Student: A phenylalanine flanked by histidine and glutamate marks this site on ADP-ribose pyrophosphatase from a Verrucomicrobiota bacterium.

The target: MGKKTKKLPDYELAGIETIARGVCILEGKLLLCRAKGGKTTYLPGGHIEFGETGREALCREIKEELGLEAKTGAFLGVVENAFLQKGKPHAEINLVYELFLDEKEARTATAQEDWIEFEWCPLAELGQAHVLPSVFEVLAENPHAHFEV

The starting 92-residue minibinder: SAAERLAAKIEELAEELGAKAEVKVEGNNVYAEVYIEEEKQIKFLRLLARFIDELAKEGANVRLEAVIEAPSGERFEVNAYPSGDLHVRIRR

Modelled complex:
């Protein structure tokens, strides 16, 4: 007897992404990244892949993007972010962690991929850095936060 | 009390950022409505969250229920707990 198959996932749900992000502060400056030519900045990190924790994904992405070994610290919180991209709904679930880099290595590190740039932004100037989503500015200094954006 | 300190801090931040704040304290609970320019909502929240974290580290028993609203109607619905946990829902 044939069973009516389970409903395929709604393709609007296909845009749900899980992302690990890092807050790295050295000498009062926050590490931010930007796509080359872009005006907005965001916390470094990337997609969590099958078989990884968010912490593992964050460290892997930092190695890929900056060539640095990184360590994670406290879990800072979650940012749920929903948006339309080319008419399709997407949802991101961002897990945000403290991120630690060796100070000497961080000072001389350069982007290891040609599409991305990194900058160190003084915390007092975050309002001018066009951080997206802007609630990342709050998490830079305040742990244990949950944002529904 | 910690609730009175939080209420005072909210009024201080409102003055610094050109906002209007209506704040009420009931025991360990603080209720606030903040009316502020849209461009300053995140800065207000960031400074407020920093103070809440400081209170949590001192072991203070205070809760916050606040709304930070811009003339456009964008509002941040903020709940903060003695643990320092912060929950923010943004409505447009």
């Amino acid at each position: 007897m044939g069973k009516k198959t389970k409903k395929l996932p709604d393709y609007e749900l296909a845009g749900i992404e899980t992302i690990a992000r890092g807050v790295c502060i050295l000498e009062g400056k926050l590490l931010l990244c930007r796509a080359k030519g872009g005006k907005t900045t965001y916390l470094p990190g990337g997609h969590i892949e099958f078989g990884e924790t968010g912490r593992e994904a964050l460290c892997r992405e930092i190695k890929e993007e900056l060539g640095l070994e990184a360590k994670t610290g406290a879990f800072l919180g979650v940012v749920e972010n929903a948006f339309l991209q080319k008419g399709k709904p997407h949802a991101e679930i961002n897990l945000v962690y403290e991120l630690f880099l060796d100070e000497k290595e961080a000072r001389t590190a350069t982007a290891q991929e040609d599409w991305i740039e990194f900058e160190w932004c003084p915390l007092a100037e975050l309002g001018q850095a066009h951080v997206l989503p802007s609630v990342f500015e709050v998490l830079a200094e305040n742990p244990h936060a949950h944002f529904e954006v | 009390s910690a609730a009175e300190r939080l209420a005072a801090k909210i009024e201080e931040l409102a003055e610094e950022l050109g906002a209007k704040a209506e704040v009420k304290v009931e025991g360990n609970n603080v209720y606030a409505e903040v009316y502020i320019e849209e461009e300053k909502q995140i800065k207000f929240l960031r400074l407020l969250a920093r103070f809440i974290d400081e209170l949590a580290k001192e072991g203070a028993n205070v809760r916050l229920e606040a709304v930070i609203e811009a003339p456009s109607g964008e509002r941040f619905e903020v709940n903060a707990y003695p643990s320092g946990d912060l929950h923010v829902r943004i409505r447009r």

How do they meet?

Tutor: Every structure and outcome here reflects a computed prediction rather than a laboratory measurement. Residues numbered above 120 are the target's; the others we discuss are the binder's. The binder's fifth strand pairs with the target strand around Phe147, while its second helix lies against the target helix carrying Val138 and Glu141. Each trial modifies the parent sequence, the best design so far.

Student: Tell me if Asp85→Ser + His87→Asn compromises binding. On the pairing strand, Asp85 grazes His144, while His87 rests against His146 and hydrogen-bonds to Glu148.

Tutor: Yes, predicted binding is compromised. Ser85 still grazes His144, and Asn87 hydrogen-bonds to His146, which may not repay the lost ring packing and Glu148 bond.

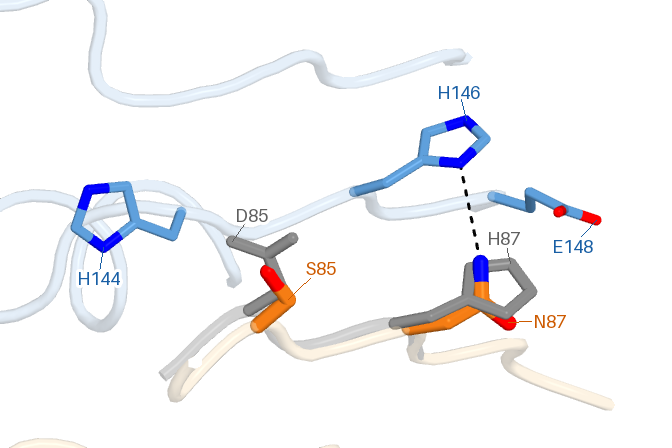
Asp85→Ser + His87→Asn near His144, His146 and Glu148, with old side chains gray, new ones orange and target residues blue. In every panel, a dashed line is a polar contact in that particular model; some don't hold up in repeat predictions, and the text doesn't count them.

Student: Is Ala49→Leu + Arg89→Tyr better, worse or tied? Helix residue Ala49 touches Asn142, and strand residue Arg89 forms a salt bridge with Glu148.

Tutor: Far worse, in the prediction. The binder has no reliable placement, so crowding by leucine and loss of the charge pair are only possible causes.

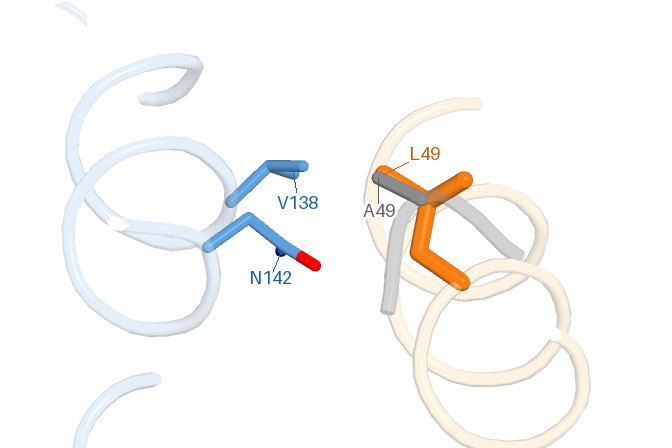
Ala49→Leu near target Val138 and Asn142.

Student: I'm curious whether His87→Phe + Val88→Met holds the target more firmly. His87 contacts His146 and Glu148; Val88 pairs with their backbones and leans on Phe147.

Tutor: No, far less firmly as modelled, with no trustworthy arrangement. Phenylalanine cannot make histidine's hydrogen bond, and methionine may fit poorly beside Phe147.

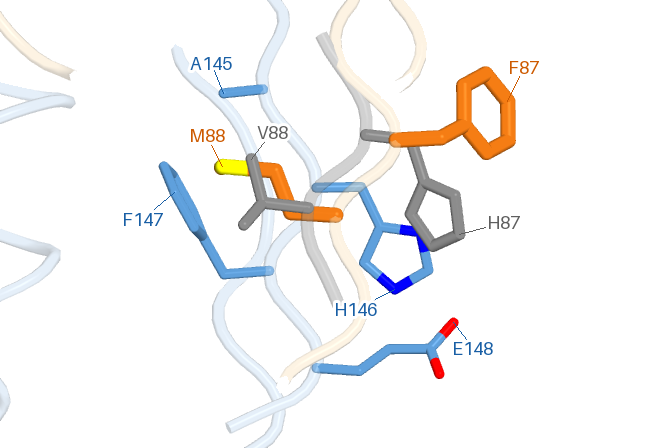
His87→Phe + Val88→Met, overlaid on the parent's pose, near target His146, Phe147 and Glu148.

Student: Does Ile42→Leu + Arg50→Met + Arg92→Gln gain or lose affinity? On the helix, Ile42 nestles against Ser134, Val135, Glu137 and Val138, and Arg50 salt-bridges Glu141. Loop residue Arg92 brushes Val149.

Tutor: It loses predicted affinity. Leu42 keeps only Ser134 and Val135, Met50 makes a backbone hydrogen bond to Asn142, and Gln92 has no lasting contact. Leu45 gains Phe147, but Arg46 stops packing against Glu137. Reduced packing on the target helix and the missing salt bridge may both matter.

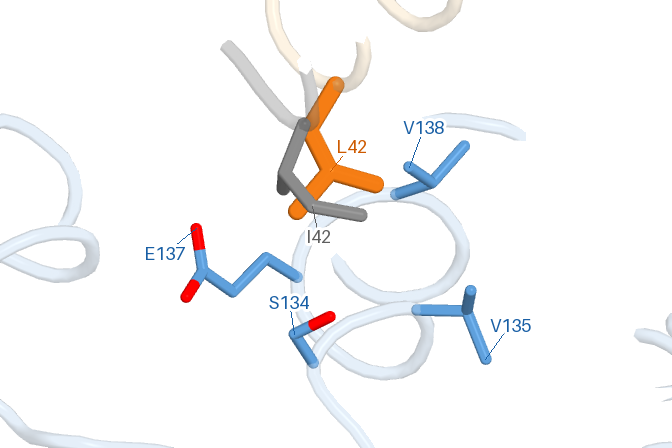
Ile42→Leu near target Ser134, Val135, Glu137 and Val138.

Student: Does Leu45→Asp + Leu86→Val compromise binding? Helix residue Leu45 touches Val138; strand residue Leu86 sits against Ala145 and pairs with the backbones of His144 and His146.

Tutor: Yes, severely, by this prediction, and no dependable pose emerges. Burying a charge against valine is probably costly, and shortening residue 86 may leave a gap.

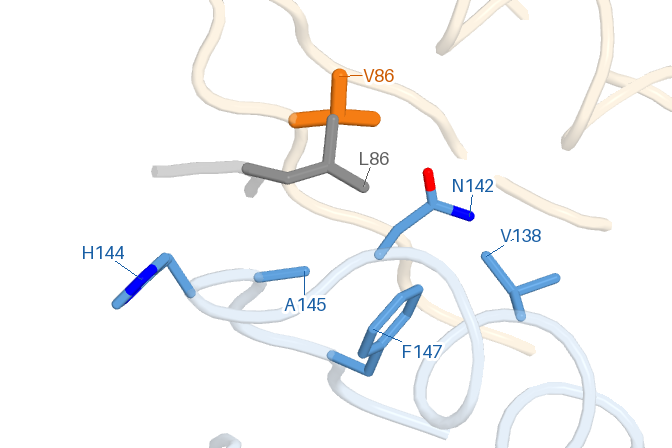
Leu86→Val near target Val138, His144, Ala145 and Phe147.

Student: Tag Ala49→Ser + Asp85→Phe + Arg89→Lys as better, worse or tied. The old residues respectively touch Asn142, graze His144 and salt-bridge Glu148.

Tutor: Better, as computed, so it becomes the parent sequence. Ser49 keeps Asn142, Phe85 spreads across His144, Ala145 and His146, and Lys89 lies against Glu148 without the salt bridge. The added aromatic packing plausibly helps, though no mutation is tested alone.

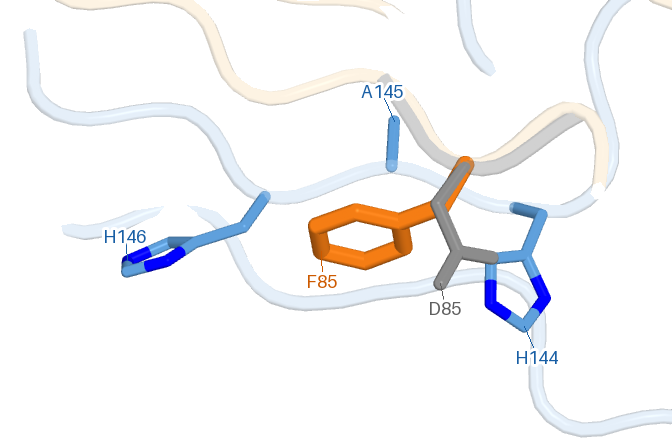
Asp85→Phe near target His144, Ala145 and His146.

Student: Is the target held more firmly with Phe85→Met + Leu86→Asp? Both old residues lie along His144 to His146.

Tutor: No, the expected hold is far weaker, and the placement is uncertain. Aspartate suits strands and nonpolar packing poorly, and losing the ring may add to the cost.

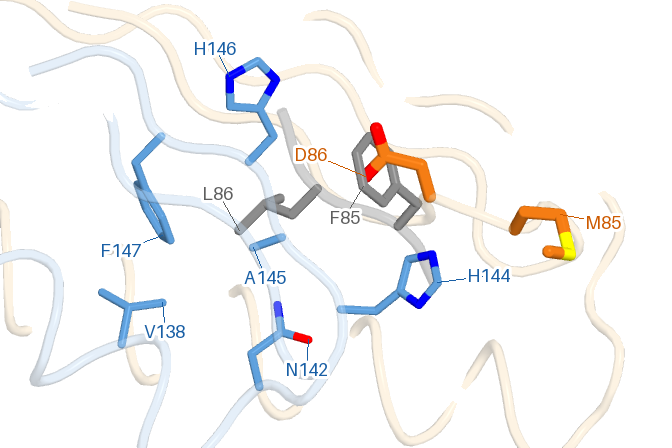
Phe85→Met + Leu86→Asp, overlaid on the parent's pose, near target His144, Ala145 and His146.

Student: Explain whether Ile68→Leu + Glu74→Lys gains or loses affinity. These residues, on the third and fourth strands, have no stable target contact.

Tutor: It gains predicted affinity, and both mutations carry forward. Neither new residue engages the target, so contacts don't explain the gain.

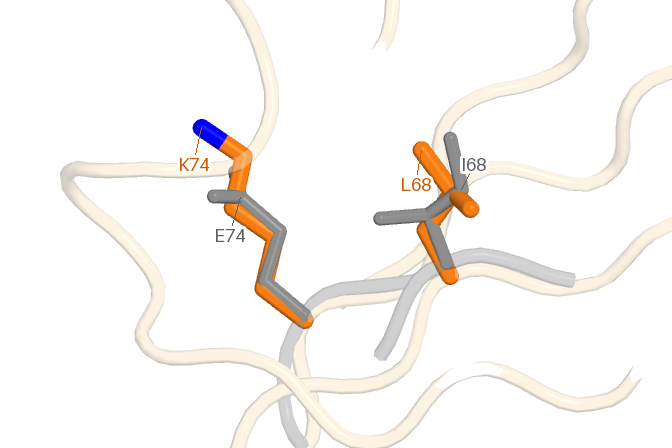
Ile68→Leu + Glu74→Lys, with no target residue close enough to draw.

Student: Tell me if Leu86→Ile + Val88→Ile compromises binding. These strand-pairing residues rest on Ala145 and Phe147, respectively.

Tutor: Yes, modelled binding suffers greatly, with no convincing pose. Both replacements are hydrophobic, which suggests that shape matters at one or both positions.

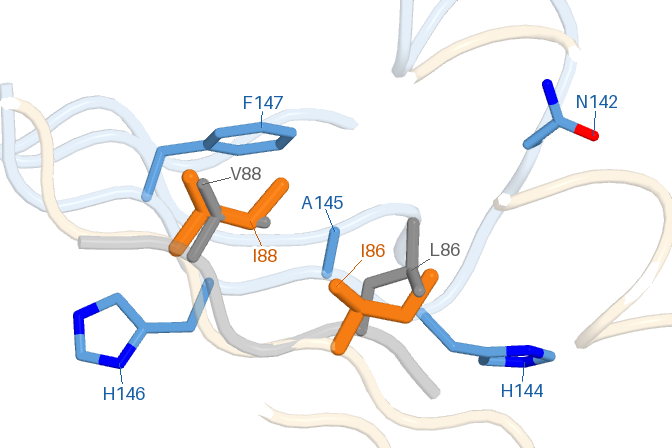
Leu86→Ile + Val88→Ile near target His144, Ala145, His146 and Phe147.

Student: Better, worse or tied for Lys20→Glu + Asp53→Lys? Lys20, on the first strand, has no regular target partner; helix residue Asp53 touches Pro143.

Tutor: Better, as predicted, and both join the parent sequence. Glu20 stays out of the interface, while Lys53 hydrogen-bonds to the backbone of Glu141. A long, positive side chain may suit this acidic patch, although either mutation could contribute.

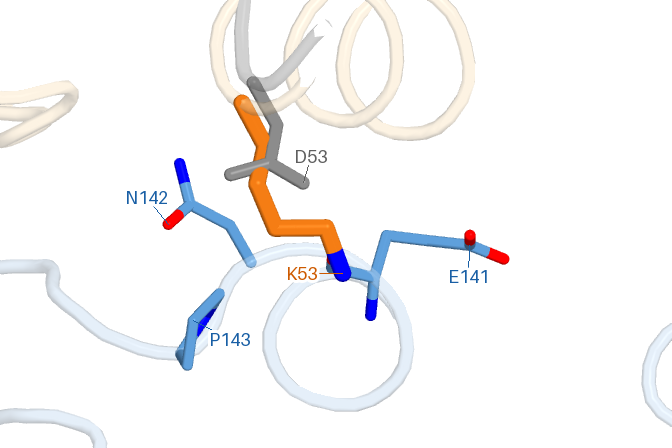
Asp53→Lys near target Glu141, Asn142 and Pro143.

Student: I wonder whether Phe76→Tyr + Ile90→Glu binds more firmly. Phe76, on the fourth strand, skims Val135; Ile90 pairs with Glu148's backbone and presses against Val149.

Tutor: No, much less firmly in the model. Tyr76 skims Ser134, Val135 and Val149, and Glu90 keeps isoleucine's contacts. Arg46 and Arg50 gain backbone hydrogen bonds to Asn142, but Ile42 and Leu45 lose Val138, and Arg46 stops packing against Glu141. Added polarity near the target's valines may displace the helix.

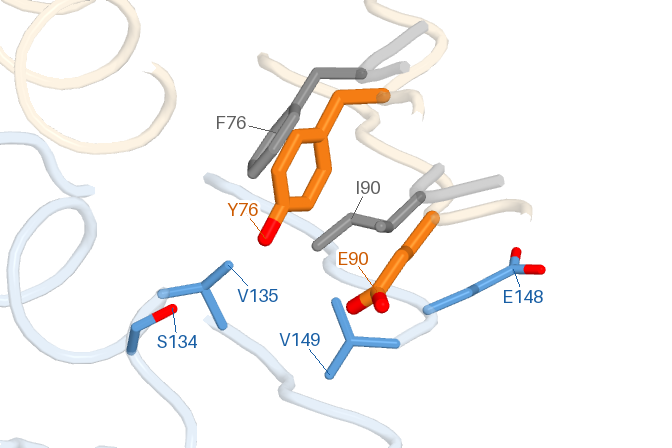
Phe76→Tyr + Ile90→Glu near target Ser134, Val135, Glu148 and Val149.

Student: Does affinity rise or fall with Leu47→Lys + Arg63→Lys? Neither old residue, on the second helix and third strand, consistently touches the target.

Tutor: Computed affinity rises, and both mutations are kept. The lysines make no lasting target contact either, leaving the cause unclear.

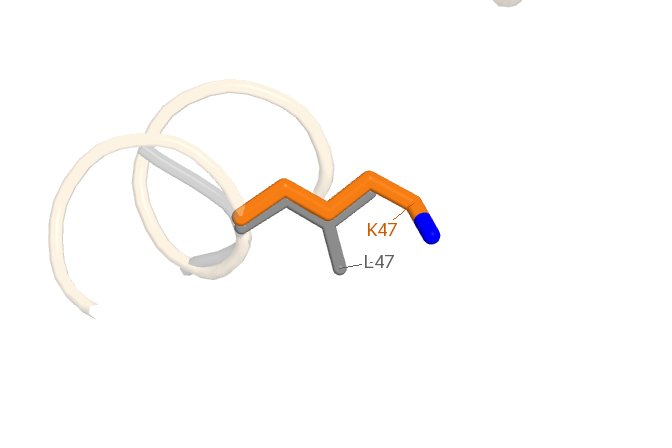
Leu47→Lys, with no target residue close enough to draw.

Student: Does Ile42→Phe + Arg50→Tyr compromise binding? Ile42 meets Ser134, Val135, Glu137 and Val138, and Arg50 pairs with Glu141.

Tutor: Yes, predicted binding drops sharply. Phe42 retains only Ser134 and Val135, and Tyr50 makes a backbone hydrogen bond to Asn142, against which Ser49 gains packing. Arg46 loses its hydrogen bond to Leu123's backbone and its packing on Glu137 and Glu141. As in the earlier trial at these positions, altered shape and a lost salt bridge are plausible causes.

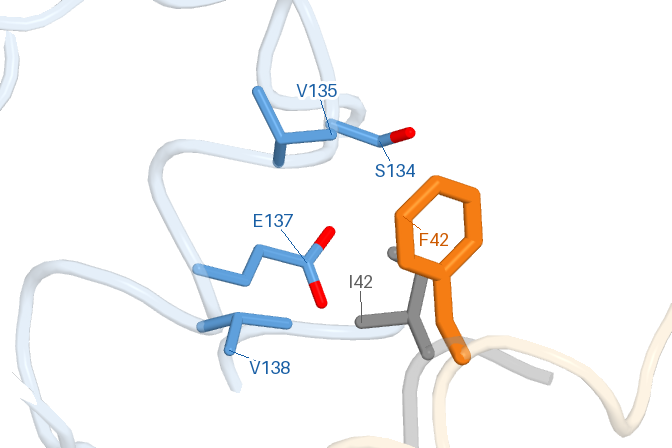
Ile42→Phe near target Ser134, Val135, Glu137 and Val138.

Student: How would you tag Arg50→Glu + Phe76→Val + Ile90→Lys? The old side chains respectively salt-bridge Glu141, skim Val135 and rest on Val149.

Tutor: Far worse, as modelled. Val76 loses contact, and Lys90 keeps the backbone pairing but loses Val149. Ser49 and Glu50's backbone hydrogen-bond to Asn142, while Lys53 loses its bond there and Arg46 its packing on Glu141. Repulsion from Glu141 and reduced nonpolar contact probably contribute.

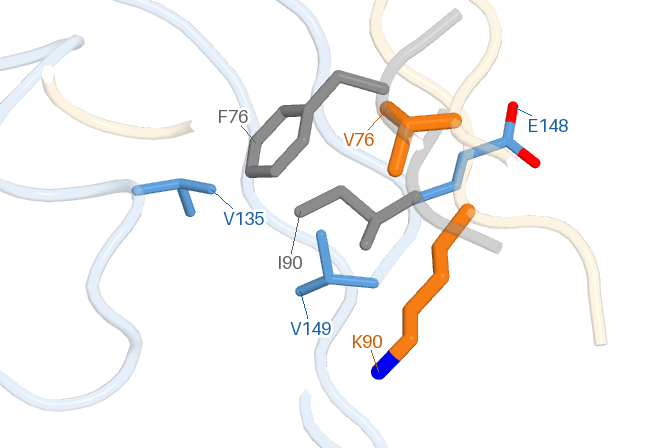
Phe76→Val + Ile90→Lys near target Val135, Glu148 and Val149.

Student: Would Lys53→Arg + Leu86→Gln hold the target more firmly? Lys53 bonds to the backbones of Glu141 and Asn142; Leu86 pairs with the target strand and touches Ala145.

Tutor: No, far less firmly by prediction, with no credible pose to inspect. Polar glutamine may be a poor substitute for leucine's packing, though arginine could share the blame.

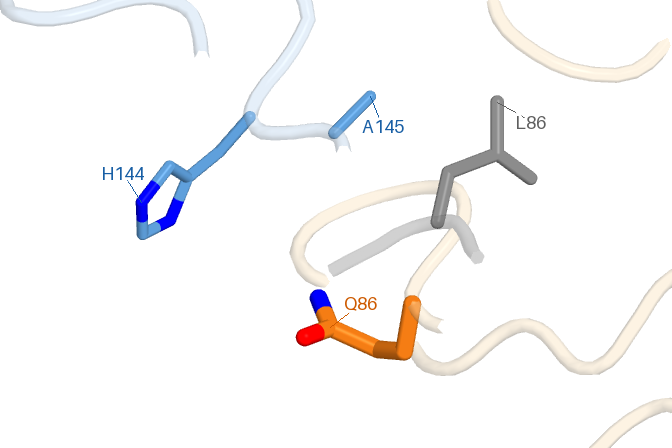
Leu86→Gln, overlaid on the parent's pose, near target His144 and Ala145.

Student: Which design is best overall?

Tutor: The one carrying Lys20→Glu + Leu47→Lys + Ala49→Ser + Asp53→Lys + Arg63→Lys + Ile68→Leu + Glu74→Lys + Asp85→Phe + Arg89→Lys. It is predicted to be far better than the start, with a confidently modelled interface.

Its sequence: SAAERLAAKIEELAEELGAEAEVKVEGNNVYAEVYIEEEKQIKFLRKLSRFIKELAKEGANVKLEAVLEAPSGKRFEVNAYPSGFLHVKIRR

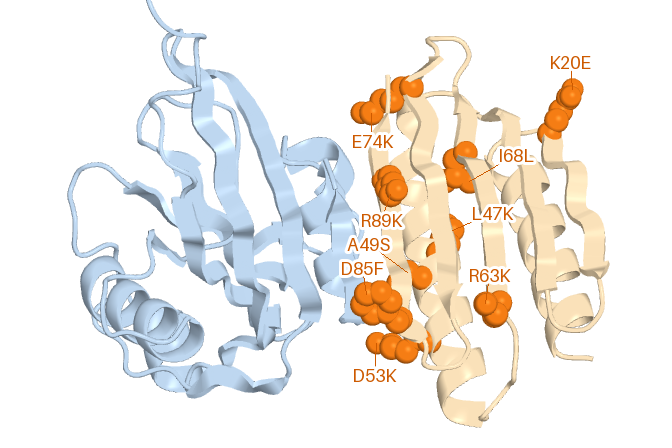
The final complex, with the target pale blue, the binder pale orange and side chains changed from the start as orange spheres.

Student: What does this target want from a binder?

Tutor: The predictions favor a strand paired with His144, His146 and Glu148, presenting nonpolar Leu86, Val88 and Ile90 to Ala145, Phe147 and Val149, alongside aromatic Phe85 and hydrogen-bonding His87. On the helix, they favor hydrophobic Ile42 and Leu45 against Val138, with positive Arg46, Arg50 and Lys53 around Glu141.

They disfavor charges at 45, 86 or 90, removing the positive charge at 50, and even conservative reshaping at 42, 86 or 88. Every variant replacing Leu86 fares far worse, but because mutations come in groups, each position's preference remains an inference.